Designing an antibody Fv against an ankyrin repeat protein from Meloidogyne incognita

Target sequence: MDIFMASSIGNYALVEEYILNNNELVNYKNKKGWTPIMYSAQSGNMDVCKLLLDNGANPELTNDVGKNANDLAVYWGHPPFN

Starting Fv, with heavy (H:) and light (L:) chains numbered sequentially and target residues left unprefixed: VH: EVQLVESGGGLIQPGGSLRLSCAASGLTIRDYTLSWVRQAPGKGLEWVSVIDNDGRIKYADSVKGRFTISRDNSKNTLYLQMNSLRAEDTAVYYCARLGLRSASWGQGTLVTVSS VL: DIQMTQSPSSLSASVGDRVTITCQASQDIFYHLNWYQQKPGKAPKLLIYDADSLQTGVPSRFSGSGSGTDFTFTISSLQPEDIATYYCQQSLNNSRTFGQGTRLEIK

Every complex described here was modeled, so the binding outcomes are predictions rather than measurements.

The first variant carried H:L100->F in CDR-H3, and its predicted effect was positive. The leucine had rested against E24 and Y28 of the target. Phenylalanine kept both contacts and also reached L25, while H:T33 gained backbone and side-chain hydrogen bonds to E24. The larger nonpolar ring probably filled this site more completely. This variant became the template, the design on which further swaps were made.

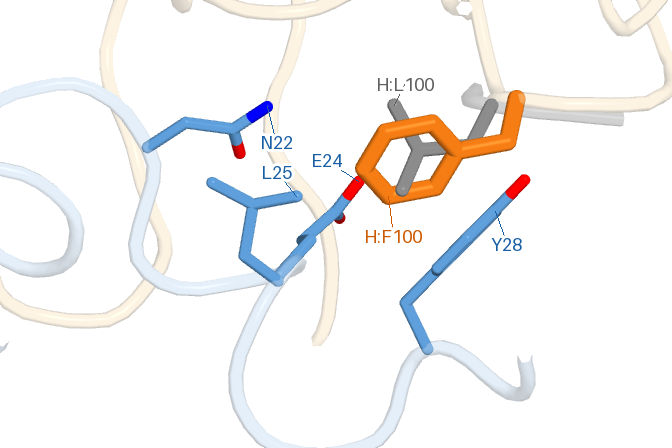
H:L100->F beside N22, E24, L25 and Y28, with the old side chain gray, the new one orange and target residues blue. Throughout, dashed lines are the polar contacts of just the one model drawn; the discussion ignores those that don't recur across predictions.

The swap L:D50->S in CDR-L2 was predicted to be very harmful. The aspartate had formed a hydrogen bond with Y28, and with serine the Fv could not be placed reliably on the target. Serine can hydrogen-bond, but it is shorter and uncharged, so it may have been a poor substitute for the carboxylate.

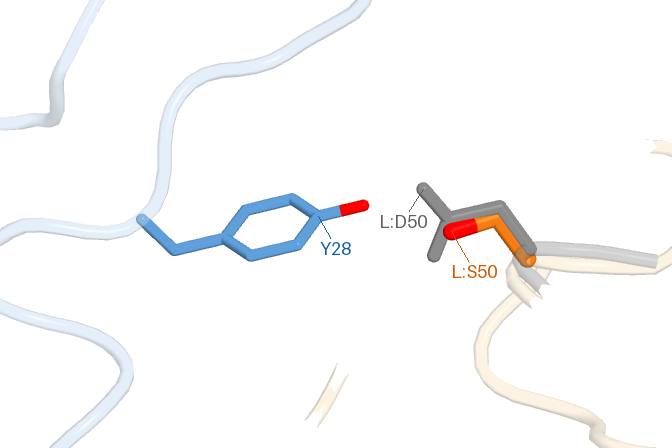
L:D50->S near target Y28, with the variant overlaid on the earlier pose.

At the same position, L:D50->Y had a strongly negative predicted effect. No dependable complex emerged. Tyrosine offered more reach and a ring that might stack on Y28, but these apparently did not make up for the aspartate's hydrogen bond.

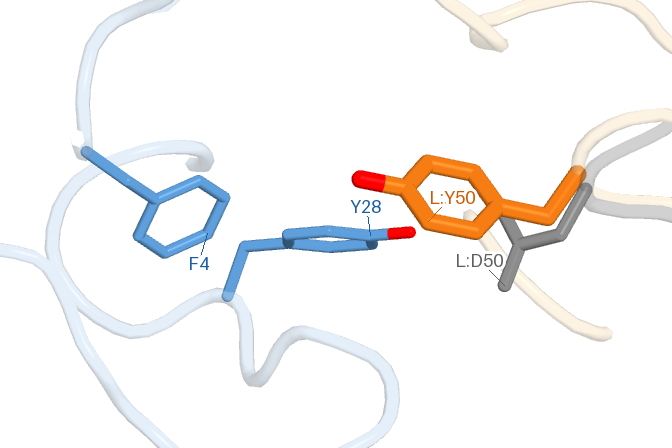
L:D50->Y near target F4 and Y28, superimposed on the earlier pose.

Adding a hydroxyl through H:F100->Y was predicted to be very harmful. The ring still touched Y28 but lost E24 and L25. In addition, H:T33 lost its backbone hydrogen bond to E24, and H:R101 lost its contacts with Y28. Since both leucine and phenylalanine had been accommodated, the site probably lacked room or a polar partner for the hydroxyl.

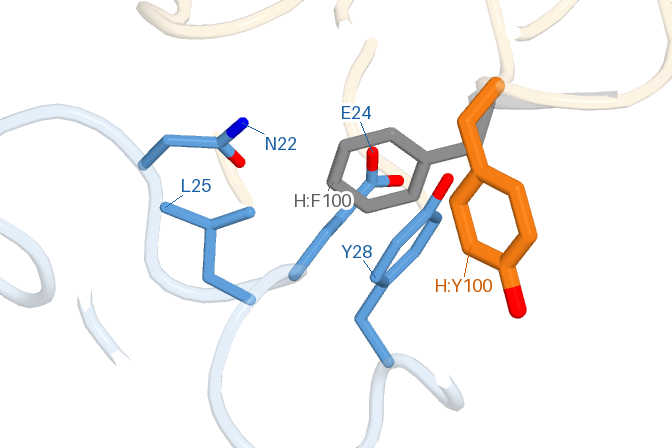
H:F100->Y with target N22, E24, L25 and Y28.

For H:R97->Y in CDR-H3, the predicted effect was strongly negative. In the template, this arginine formed a salt bridge with E24. A neutral tyrosine could not supply that pairing, which may explain why the variant had no reliable binding arrangement.

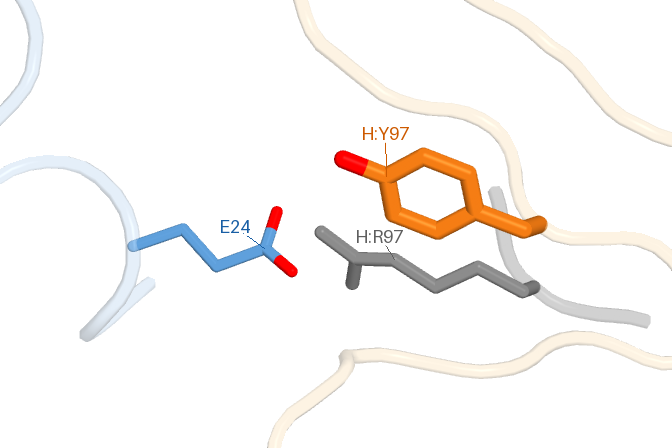
H:R97->Y beside target E24.

The swap L:L92->M in CDR-L3 was predicted to be very harmful. Like leucine, methionine lay against Y18 and made a backbone hydrogen bond to N22, but the neighboring L:N93 and L:N94 no longer packed against N21. Replacing a branched side chain with a longer, more flexible one may have unsettled the loop. A swap can thus preserve its own contacts while costing those next door.

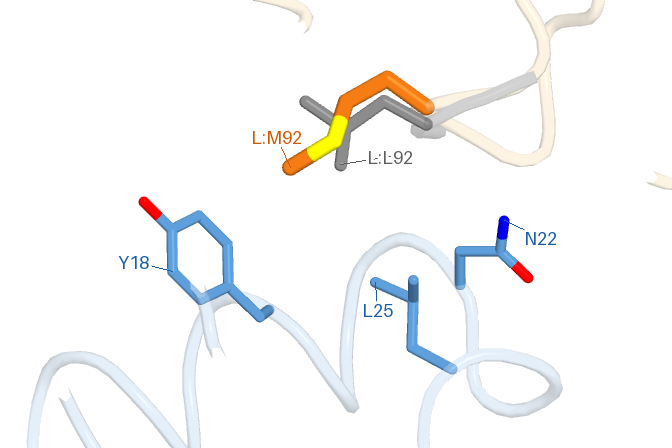
L:L92->M among target Y18, N22 and L25.

Two residues along, L:N94->T also had a strongly negative predicted effect. Threonine kept the backbone-to-backbone hydrogen bond with N21 and the contact with N22. It added a hydrogen bond to the N21 backbone but stopped packing against that residue. Meanwhile, H:K58 switched its hydrogen bond from the N21 side chain to the backbone, and H:T33 lost both hydrogen bonds to E24. The new bond apparently came at the expense of a better arrangement across both chains.

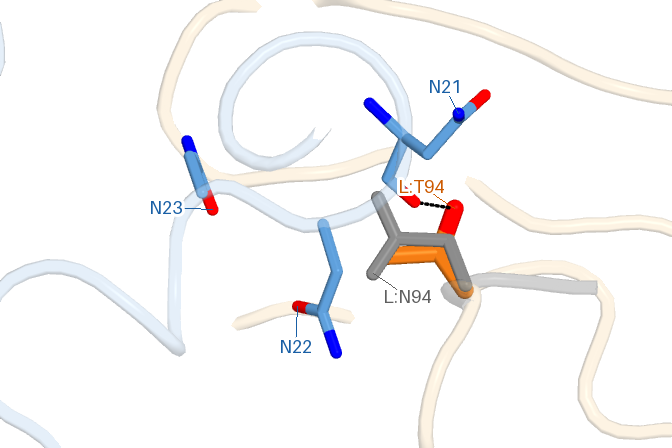
L:N94->T with target N21, N22 and N23.

In CDR-L1, L:F30->H was predicted to be very harmful. Phenylalanine had covered M1, D2 and Y18, whereas histidine touched only D2, and L:N94 lost its packing against N21. The smaller, more polar ring was probably a poor match for the greasy surfaces of methionine and tyrosine.

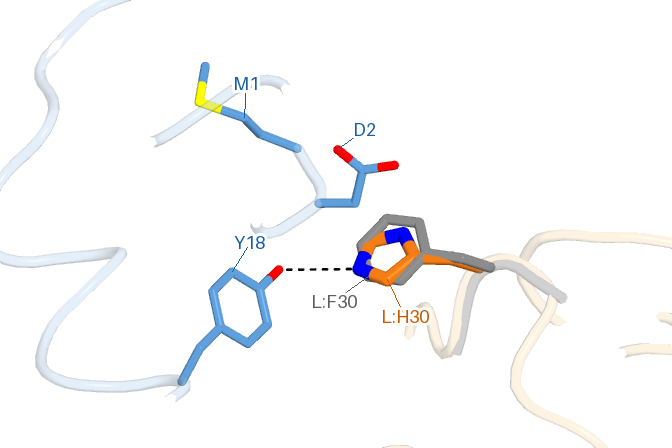
L:F30->H facing target M1, D2 and Y18.

The predicted effect of H:R101->L in CDR-H3 was strongly negative. Arginine had lain against Y28 and hydrogen-bonded to both that residue and the K29 backbone. With leucine, no convincing complex was found. A shorter side chain with no polar tip could make neither bond, a plausible reason for the result.

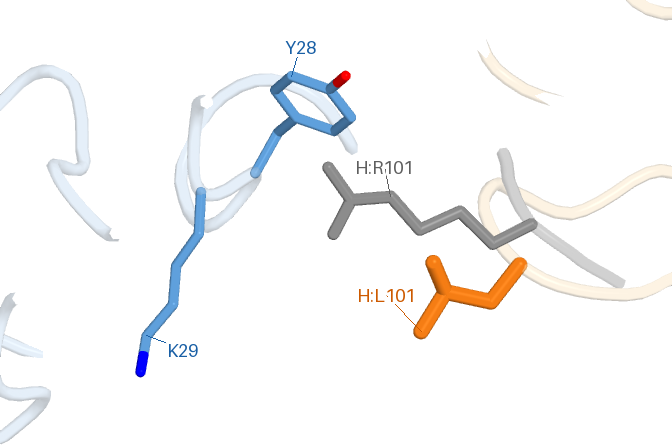
H:R101->L near target Y28 and K29, overlaid on the earlier pose.

The swap H:D52->N in CDR-H2 was predicted to be very harmful. The aspartate had packed against N23 and hydrogen-bonded to it, and the variant could not be positioned with confidence. Asparagine is nearly the same size, but it removes the charge and replaces an acceptor oxygen with a donor group. The site therefore seemed to depend on the carboxylate's chemistry as well as its shape.

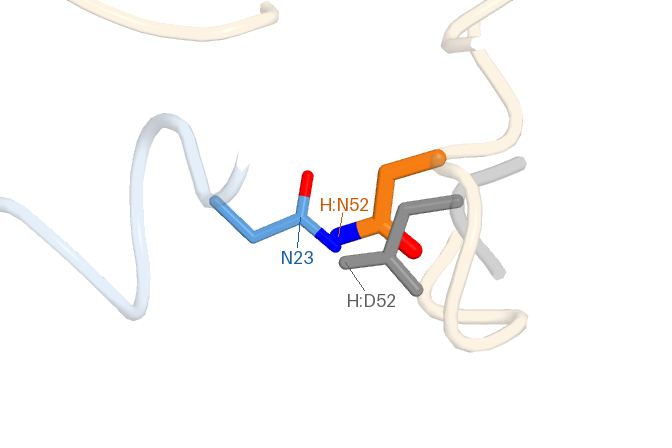
H:D52->N beside target N23.

Back in CDR-H3, H:R101->K was predicted to be helpful. Lysine kept the packing against Y28 and the hydrogen bond to the K29 backbone, but gave up the hydrogen bond to Y28. The contacts alone did not explain the gain. Taken with the leucine variant, the result suggested that a long, positively charged side chain able to reach K29 mattered more than the bond to Y28. This variant, with H:F100 and H:K101, became the template.

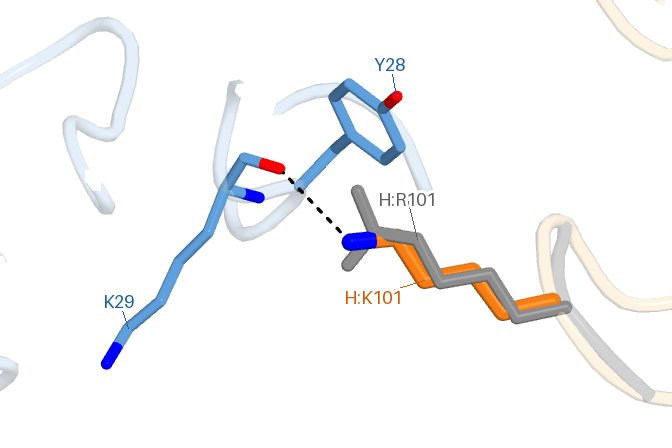
H:R101->K with target Y28 and K29.

On this template, L:D50->L had a strongly negative predicted effect. Leucine is roughly the size of aspartate but has no side-chain atom that can hydrogen-bond to Y28. As with serine and tyrosine, the modeled placement of the Fv became unreliable.

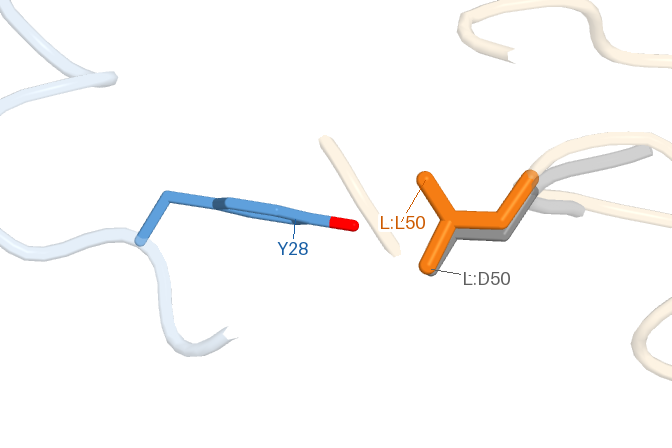
L:D50->L near target Y28, superimposed on the earlier pose.

The swap L:N93->Q in CDR-L3 was predicted to be harmless, with no clear benefit. Asparagine had packed against N21, while the longer glutamine only grazed N21 and N22. Close packing by this side chain seemed dispensable. The template kept its asparagine.

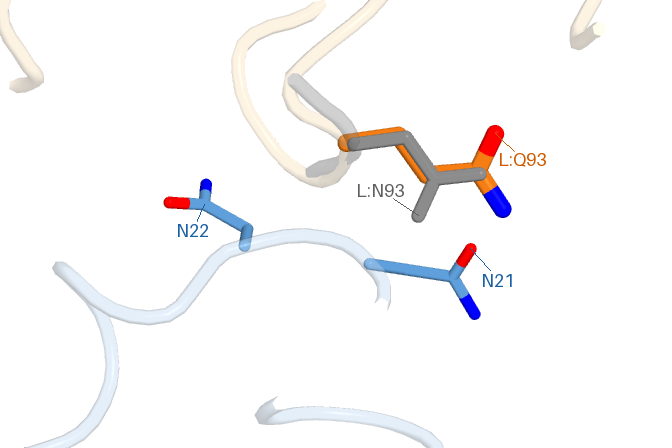
L:N93->Q beside target N21 and N22.

In the same loop, L:R96->F was predicted to be very harmful. Like H:R97, this arginine had formed a salt bridge with E24. Phenylalanine offered the glutamate neither a charge nor a hydrogen bond, and the variant had no dependable binding arrangement. The heavy-chain arginine was apparently not enough by itself.

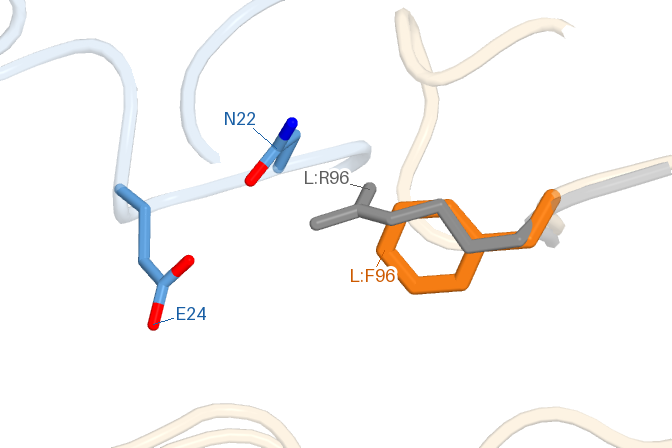
L:R96->F near target N22 and E24, overlaid on the earlier pose.

For L:Y31->E in CDR-L1, the predicted effect was positive. Tyrosine had only packed against Y28. Glutamate kept that contact and added a hydrogen bond, and L:D50 now packed against Y28 as well. The swap also placed a negative charge near the acidic D2, but the closer engagement of Y28 appeared to outweigh any repulsion. L:E31 joined H:F100 and H:K101 in the template.

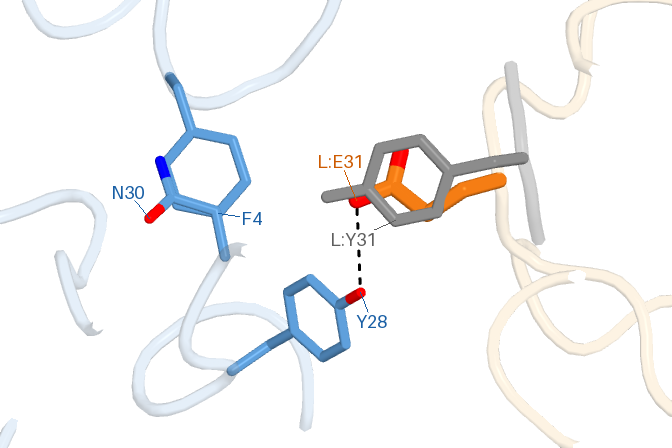
L:Y31->E with target F4, Y28 and N30.

The swap L:D50->N was predicted to be very harmful. Whereas aspartate had both touched and hydrogen-bonded to Y28, asparagine made no lasting contact with the target, and the Fv shifted position. H:K101 lost its contacts with Y28 and the K29 backbone, and L:L92 came away from Y18. Even this close mimic did not substitute for aspartate, which suggested that the carboxylate helped hold the whole Fv in place.

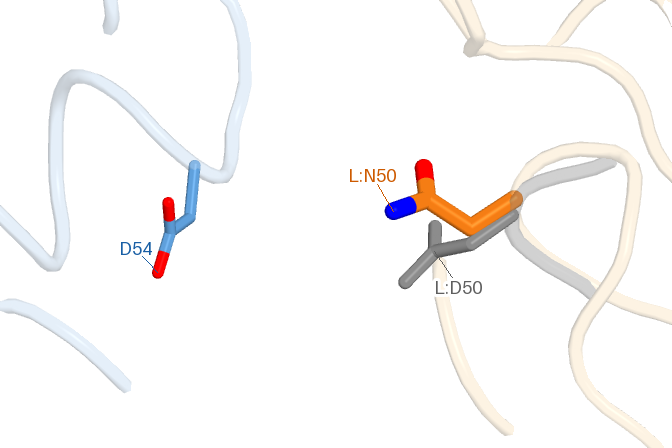
L:D50->N with target D54, showing the old binder overlaid on the new pose.

The predicted effect of L:R96->H was strongly negative. The arginine had paired with E24, and with histidine no reliable complex was obtained. Histidine is shorter and mostly uncharged at neutral pH, so, like phenylalanine, it probably could not sustain the salt bridge.

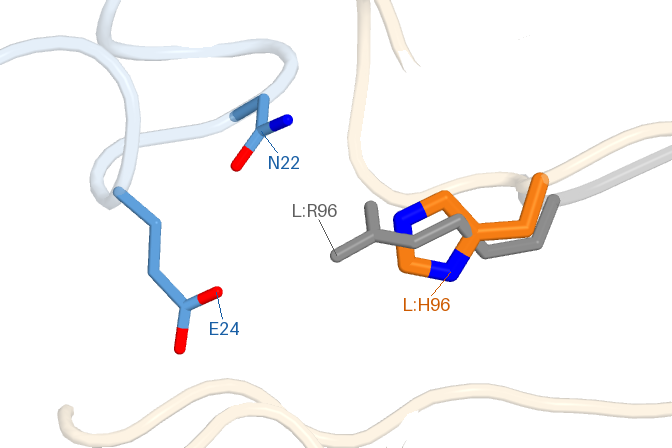
L:R96->H near target N22 and E24, superimposed on the earlier pose.

The best design overall carried H:L100->F/H:R101->K/L:Y31->E. It had a confidently modeled interface and was predicted to bind far better than the starting Fv.

Final sequences: VH: EVQLVESGGGLIQPGGSLRLSCAASGLTIRDYTLSWVRQAPGKGLEWVSVIDNDGRIKYADSVKGRFTISRDNSKNTLYLQMNSLRAEDTAVYYCARLGFKSASWGQGTLVTVSS VL: DIQMTQSPSSLSASVGDRVTITCQASQDIFEHLNWYQQKPGKAPKLLIYDADSLQTGVPSRFSGSGSGTDFTFTISSLQPEDIATYYCQQSLNNSRTFGQGTRLEIK

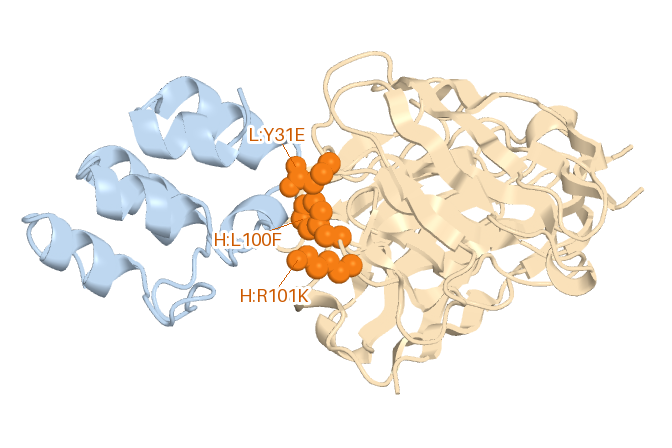
The whole final complex, with the target pale blue, the binder pale orange and side chains that differ from the start as orange spheres.

Overall, the predictions favored a binder that engaged the target from N21 to K29, especially at E24 and Y28. E24 called for two positive partners, the arginines H:R97 and L:R96, and was also hydrogen-bonded by H:T33. Y28 was best served by carboxylates at L:50 and L:31, aspartate and glutamate respectively, together with a lysine at H:101 that also reached the K29 backbone. Phenylalanine was preferred both at H:100, against E24, L25 and Y28, and at L:30, against M1, D2 and Y18.

The asparagines N21 to N23 were held largely by hydrogen bonds, and here the predictions favored keeping H:D52, L:L92 and L:N94, while L:93 tolerated either amide side chain. H:N53 and H:D54 at N23, H:K58 at N21, L:S91 at N22, L:H32 at Y28 and L:D52 at K31 also made contacts, but were never varied. The predictions argued against removing the charge at H:52, H:97, H:101, L:50 or L:96, and against making either phenylalanine more polar. Similarity of side chains was a weak guide, since aspartate to asparagine, phenylalanine to tyrosine and leucine to methionine were all predicted to be very harmful.